The surface this nanobody covers is a stretch of helices and a neighbouring loop, where exposed hydrophobic side chains lie among glutamates, arginines and lysines. It belongs to a histidine kinase from Thermodesulfobacteriota, possibly just one domain of the protein. Nobody has measured binding here: every structure and outcome is a computed prediction.

The target sequence: MDLFQLREQFSRDGILMCFNGPFSHSIIEEIGIAIRNHLAAENIARMAVQDVFAVYIEMTQNARNYLTRRDISPAEAGSATIVIARRDEFYSVTSGNVILNDDVEQLRTRIDHIKAQAPDELKKLIRQQLRAEVQPGAMGAGIGLMEMAKRASGRLEYSVRPVDGRHSFFTLTAHI

The starting nanobody: EVQLVESGGGLVQAGGSLRLSCVASGIGPGLLYAAWYRQPPGNERDWVATIYYGYTEYADSVKGRFTVSRDNAKNTLYLQMNSLEPEDTATYYCWDKFANIWGQGTLVTVSS

Co-folded model of the target and the binder:
Amino acid sequence: MDLFQLREQFSRDGILMCFNGPFSHSIIEEIGIAIRNHLAAENIARMAVQDVFAVYIEMTQNARNYLTRRDISPAEAGSATIVIARRDEFYSVTSGNVILNDDVEQLRTRIDHIKAQAPDELKKLIRQQLRAEVQPGAMGAGIGLMEMAKRASGRLEYSVRPVDGRHSFFTLTAHI
Amino acid sequence: EVQLVESGGGLVQAGGSLRLSCVASGIGPGLLYAAWYRQPPGNERDWVATIYYGYTEYADSVKGRFTVSRDNAKNTLYLQMNSLEPEDTATYYCWDKFANIWGQGTLVTVSS
């Protein structure tokens, strides 16, 4: 790896932070604090700092929870990637992790449905899901996508790239 | 290590008020997705209230009487309990969803 070429690509793409590896709870939290402090020091609007931070937390929690729930170990390809970038006046938060091919179409349908919702409808859906998730045996996945879509004002993008016969690489980007 | 510590429980007369606190330690901003539950003597643990990035939801039995809030600077979750009834007697627990940890609980006893 040529570090100078990597640095030049980071500069061209406006990359402020990149992490690639297993997401532990402590790593997610500590990096999140550092990002929040860094953005706050740059005279960025407080609401934008809060939105970037919240999206970062939701993306990393979603990736960690999925990899754990599907028992995808780091040795098996279970690391995840998070990138925070700035281009002009906008921020992007991008996450990537491996998903099982069996989950691809359900995930596409879920994200596409959420992207189609108006902001006020997203608020309503979030409240409904909060009540649902407190019940015994409730599934906890899904509310984070709605929160991210709300904070990104509908500029939530994803891609799925085949990796092998069982796995695809899922990428999610929120523009803030 | 991540820990949640509840406080503020005690004995109070019916119609009274009490404020519970839950302090998160060992992490930065905790309690971003958090809830209060309660366990009445001899019964199952029941949901009371949830907070998530400024959204709040309440069990029907406490709506209008209880208010959940969060202080970012103090990394603390609060439950303000007004118009207390004997049926509110329980051990109250704080839960952080993302960390999936519980506090030890604080006992609230409401006397007639």

Numbering runs sequentially along each chain, with no antibody scheme. Edits are always in the binder, and each mutant is built on and compared with the incumbent, the best design so far.

The first mutant is Y55F in CDR2, where the tyrosine lies against target I126, R127, L130 and K150. Set against the incumbent, it is predicted to be a much weaker binder. The nanobody docks differently, putting F55 beside target R36, Q50 and F53. Only a hydroxyl is removed, and it makes no hydrogen bond to the target in the starting model, so the contacts don't explain such a large effect.

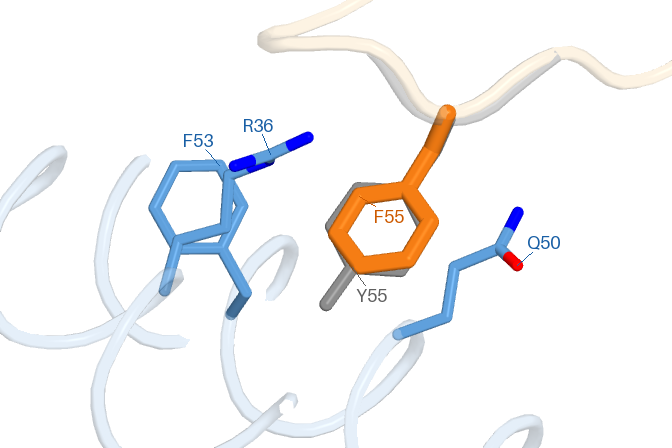
Y55F near target R36, Q50 and F53, with the earlier binder superimposed, the old side chain gray, the new one orange and target residues blue. Each close-up shows one of several predicted models, with close polar atoms joined by dashes; some don't hold up in repeat predictions, and the text doesn't count them.

T50Y, Y52M and Y53R come together in CDR2. T50 only grazes target L130 and V134, Y52 hydrogen-bonds to target E58 amid I126, L130, I143 and E147, and Y53 meets target A54, E58 and E147. As a result of these edits, much predicted affinity is lost. No reliable pose emerges. Removing two well-seated rings while adding bulk nearby is a plausible cause, though the edits can't be separated.

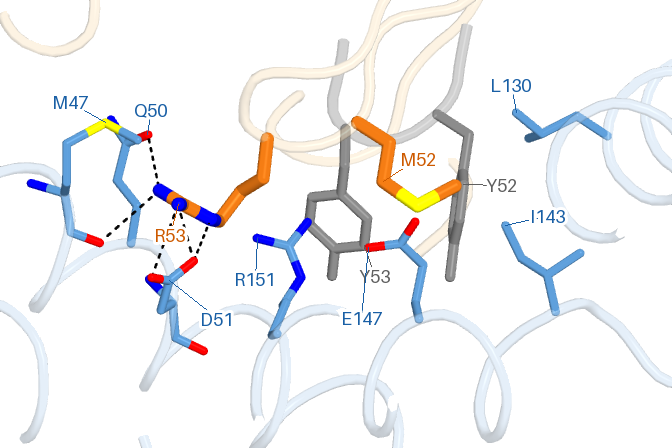
Y52M and Y53R with target residues including L130, I143, E147 and R151.

T50I alone replaces that threonine at the fringe of target L130 and V134. This mutant is expected to bind about as tightly as the incumbent. Isoleucine makes fuller contact with both residues, as suits a hydrophobic spot, but apparently adds too little to matter. T50 stays.

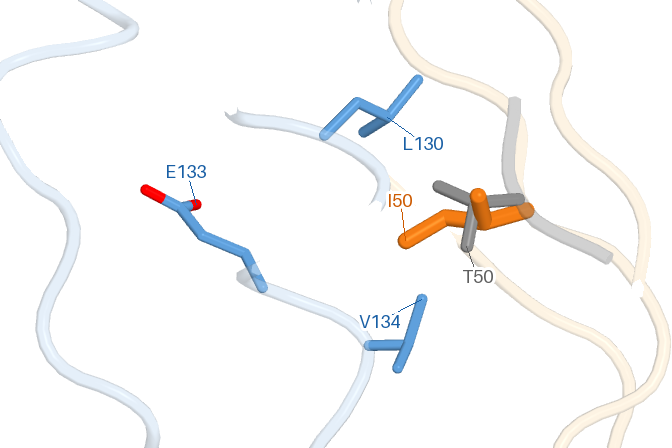
T50I beside target L130, E133 and V134.

Y33R changes a CDR1 tyrosine that touches target L130 and hydrogen-bonds to target E133. The computed verdict is that it stabilizes binding. Arginine forms a salt bridge with E133, and pairing that acid with a positive charge probably helps. Binder P29 also gains contact with target E29, binder L32 with target I57, and binder Y55 a hydrogen bond to target E147. The Y33R mutant becomes the incumbent.

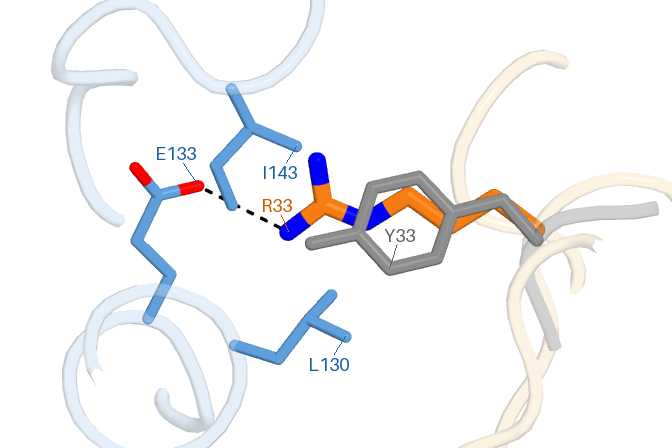
Y33R with target L130, E133 and I143.

Y55W enlarges the ring that now has that bond to target E147 and rests against target K123, I126, R127, L130 and K150. The predicted outcome is a loss of binding. Tryptophan keeps all those partners, but binder Y52 loses target I126, and binder E57 trades close contact with target R127 for L130. The larger ring may be crowding its neighbours.

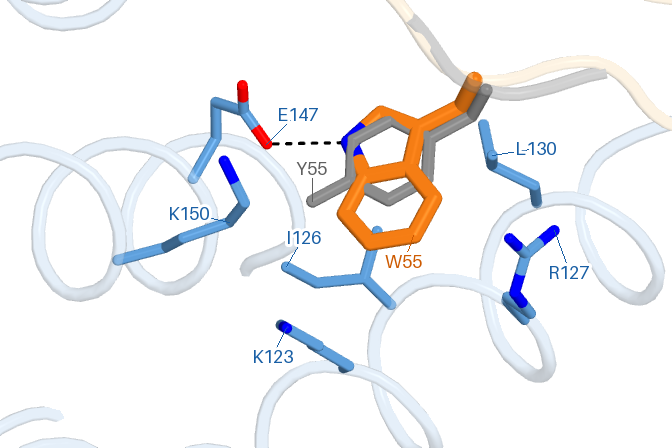
Y55W among target K123, I126, R127, L130, E147 and K150.

The next mutant combines R33L, Y53W and Y55W. R33 holds the bridge to target E133, Y53 hydrogen-bonds to target E58 beside A54 and E147, and Y55 lies along the target helix bearing I126 and L130. In the model, this is a far weaker binder than the incumbent. It has no dependable pose. Losing the charge pair and adding a second bulky ring may compound the cost of Y55W.

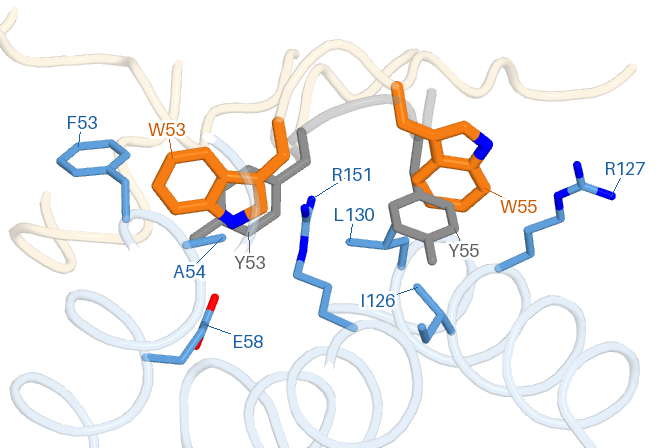
Y53W and Y55W with target residues including A54, E58, I126 and L130.

P29M, Y53S and E57Y span CDR1 and CDR2. P29 touches target E29 and I33, Y53 sits at target A54, E58 and E147, and binder E57 forms salt bridges with target R127 and R131. With these edits, predicted affinity drops sharply. The pose shifts: M29 meets target H25, I28 and E29, S53 bonds to target E147 and K150, and Y57 bonds to the target's R127 backbone. These contacts apparently can't replace a seated ring and two salt bridges.

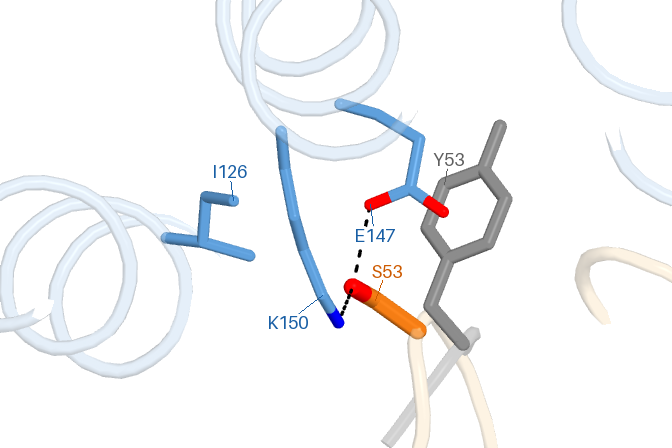
Y53S near target I126, E147 and K150, with the earlier binder superimposed.

R33H, Y52M and Y53W alter the bridge to target E133 and both tyrosines that hydrogen-bond to target E58. This combination is modelled as binding more loosely. H33 only brushes target L130, and M52 keeps just target L130 and I143. W53 retains the E58 bond and reaches target F53 and I57, so the losses at the other two positions seem the likelier cause.

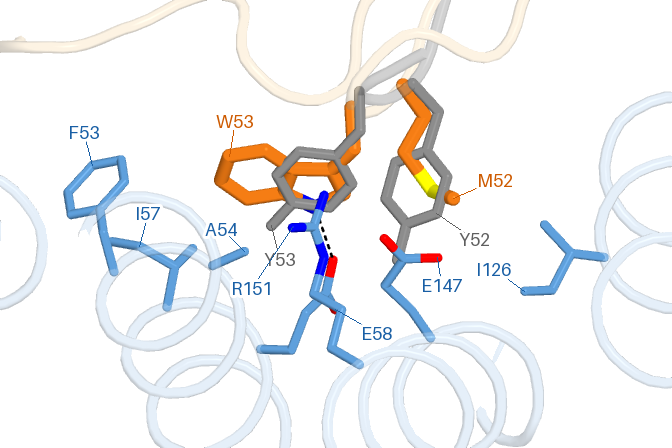
Y53W and Y52M with target residues including F53, I57, E58 and E147.

I27A, R33S and F98R replace binder residues that respectively touch target E30, pair with target E133 and, from CDR3, rest on target I57 and Q61. The prediction calls this strongly destabilizing for binding. The nanobody moves, and none of the new side chains finds a lasting partner. Stripping contacts from two loops at once probably leaves too little to anchor it.

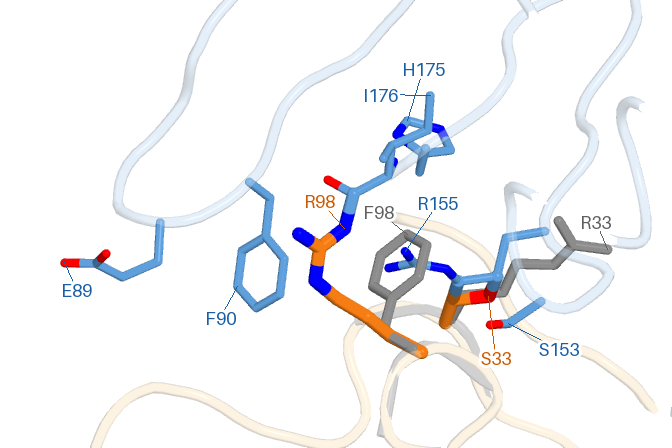
F98R and R33S with target residues including E89, F90, R155 and H175, with the earlier binder superimposed.

R33N, Y52A and K97R affect the bridge to target E133, the ring nestled among target I126, L130 and I143, and a CDR3 lysine that skims target A138. The computed outcome is a large loss of binding. No convincing pose is found. Alanine would leave a hollow where the ring was and asparagine has no charge, but neither effect is isolated.

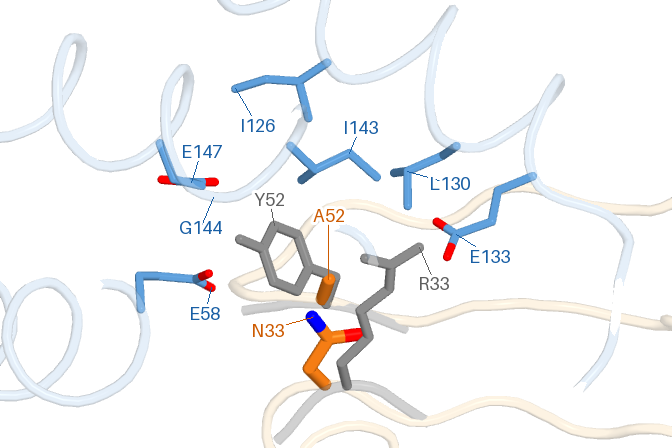
Y52A and R33N with target residues including E58, L130, E133 and I143.

P29F, K97Q and A99Y come next. P29 contacts target E29 and I33, K97 hardly reaches target A138, and A99 in CDR3 touches target H25. Against the incumbent, this mutant is predicted to be a stronger binder. F29 spreads across target E29, F53 and I57, Q97 meets target M139, and Y99 keeps target H25 while hydrogen-bonding to target E29. The binder's G28 backbone also bonds to target E29, and binder R33 switches its bridge from target E133 to E58. Larger rings covering more surface is a reasonable explanation, though no single edit can take the credit. All three carry forward in the new incumbent.

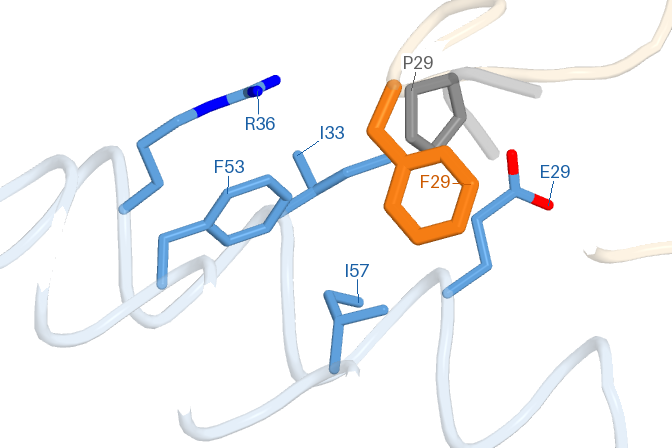
P29F with target E29, I33, R36, F53 and I57.

G26R, Y52F and Y55N follow. G26 in CDR1 is just within reach of target E29, Y52 sits among target I126, L130, I143 and E147, and Y55 covers target I126, R127 and L130. As a result of the three, predicted affinity is lost. R26 bridges to target E29, F52 keeps its neighbours and adds target M139, and N55 bonds to target E147 and K150. But N55 gives up R127 and L130, binder G28 loses its backbone bond, and binder Y99 leaves target H25. The new polar contacts seem not to repay those losses.

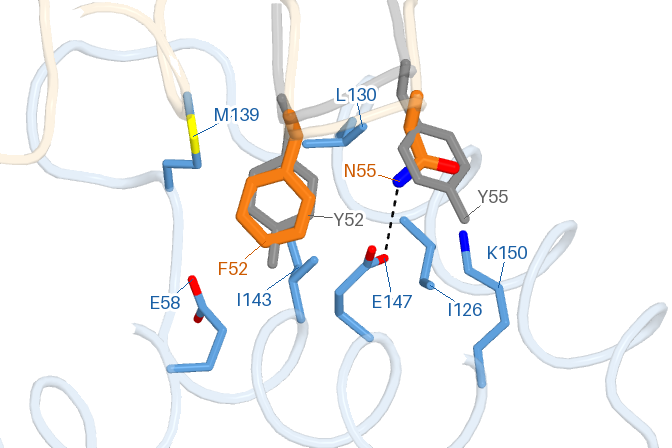
Y52F and Y55N with target residues including I126, L130, E147 and K150.

Y52R on its own replaces the ring between target I126, L130, I143 and E147. The mutant is expected to bind much more loosely. Arginine gains a salt bridge with target E58 and keeps L130 and I143, but binder Y55 comes away from target I126, R127 and L130. The Y52 ring likely both fills this largely hydrophobic site and supports its neighbour, which a flexible, charged chain does poorly.

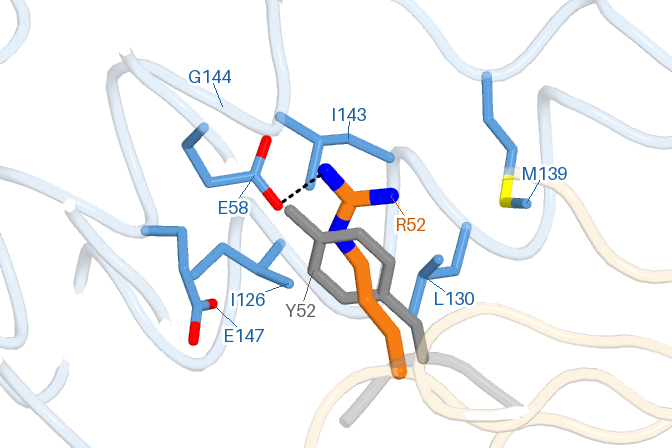
Y52R with target residues including E58, I126, L130 and I143.

Q97I changes the glutamine lying against target M139. By the model's verdict, it destabilizes binding. Isoleucine still touches M139, so the contacts don't explain the result. Its branching near the backbone may suit this loop less well than a long, flexible side chain.

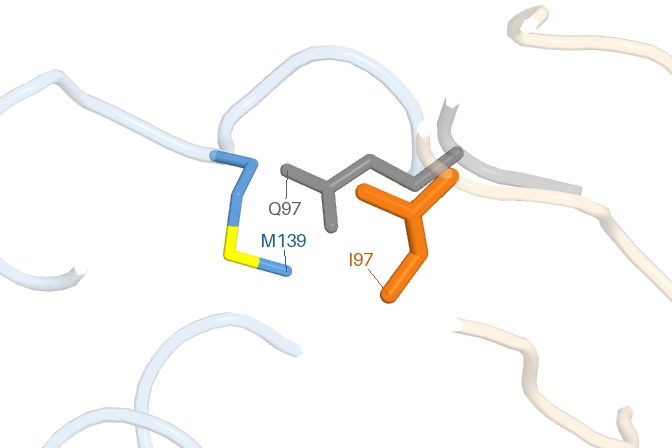
Q97I beside target M139.

L32I, R33Q and Q97K edit the residues facing target F53, E58 and M139, respectively. The predicted outcome is no real change in binding. I32 and K97 keep the same partners, while Q33 hydrogen-bonds to target E58 and Q61. Those bonds may stand in for the salt bridge, suggesting that position 33 can do without a charge in this setting. The incumbent stays.

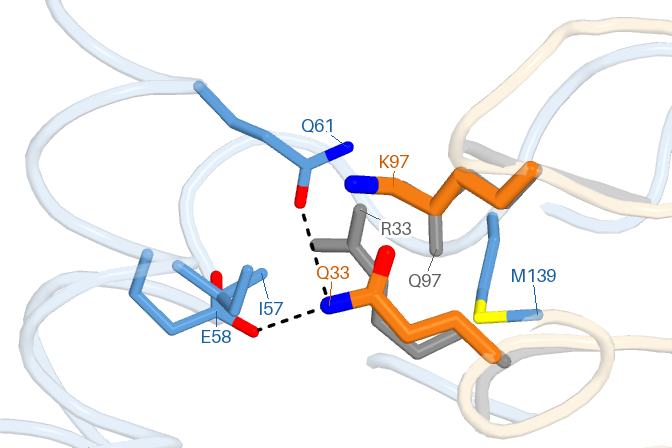
R33Q and Q97K with target I57, E58, Q61 and M139.

E57Y alone replaces the glutamate that bridges target R127 and R131 and touches target L130. Next to the incumbent, it is a much weaker binder in the prediction. Y57 lies along target K123, I126, R127 and L130 and bonds to target E147 and K150, but both salt bridges vanish, and the binder's framework residues Y37 and W47 lose target V134. The acid probably holds this side of the nanobody in register.

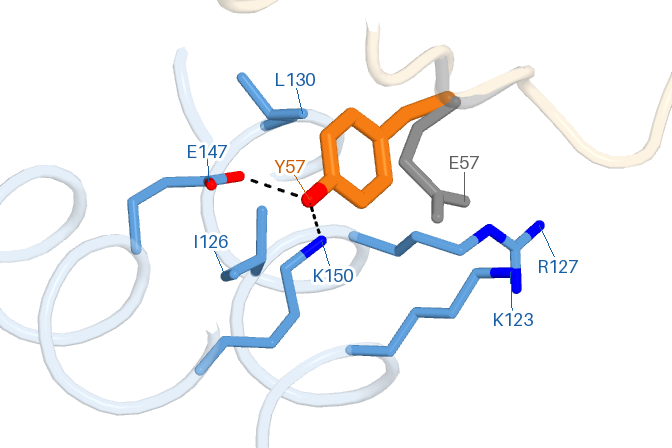
E57Y with target residues including R127, L130, E147 and K150, with the earlier binder superimposed.

L32Q, Y55F and F98L touch all three loops. L32 meets target F53, Y55 covers target I126, R127 and L130, and F98 contacts target H25, I28 and Q61, with a backbone bond to H25. With this set, modelled affinity is lost. Q32 has no stable partner, and L98 retains only Q61. F55 stays on its helix this time, adding target K123 and K150, so lost contact at 32 and 98 may be responsible, although Y55F also fared badly alone.

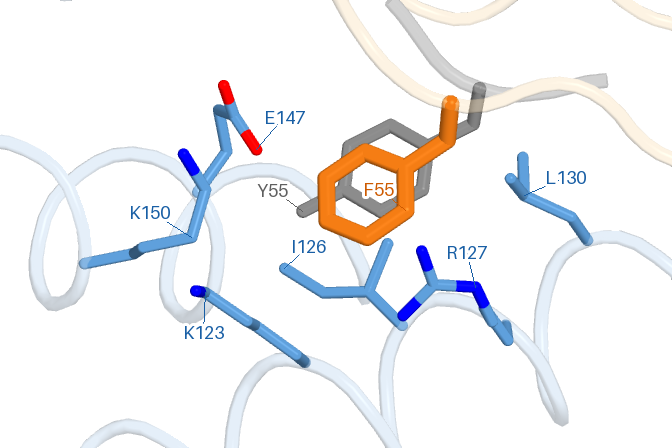
Y55F among target K123, I126, R127, L130, E147 and K150.

The best design overall carries P29F, Y33R, K97Q and A99Y. It is predicted to bind better than the start, with a confidently modelled interface.

Its sequence: EVQLVESGGGLVQAGGSLRLSCVASGIGFGLLRAAWYRQPPGNERDWVATIYYGYTEYADSVKGRFTVSRDNAKNTLYLQMNSLEPEDTATYYCWDQFYNIWGQGTLVTVSS

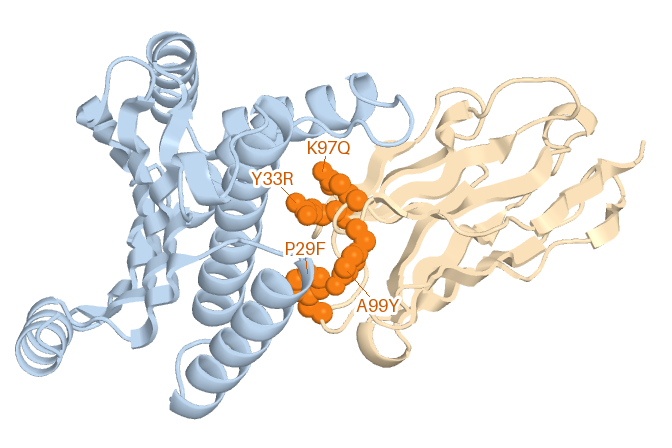
The final complex, with the target pale blue, the binder pale orange and side chains that differ from the start as orange spheres.

For this target, the predictions favor a CDR2 with tyrosines at 52, 53 and 55, covering target A54, E58, I126, L130, I143 and E147, and glutamate at 57 to pair with target R127 and R131. Single edits support keeping Y52, Y55 and E57, while the case for Y53 rests on combined edits. Binder Y37 and W47 complete that side around target V134.

Across CDR1 and CDR3, the models favor rings at 29, 98 and 99 over the patch around target H25, E29, F53 and I57, with an aliphatic residue at 32, though these preferences also come from grouped edits. Position 33 does best with a long hydrogen-bond donor that reaches a target glutamate, and 97 with glutamine or lysine beside target M139. Position 50 accepts threonine or isoleucine. The things to avoid are arginine or a smaller side chain at 52, any of the tested replacements at 55, isoleucine at 97 and loss of the acid at 57. A new salt bridge or hydrogen bond is not predicted to pay when it costs a well-seated ring.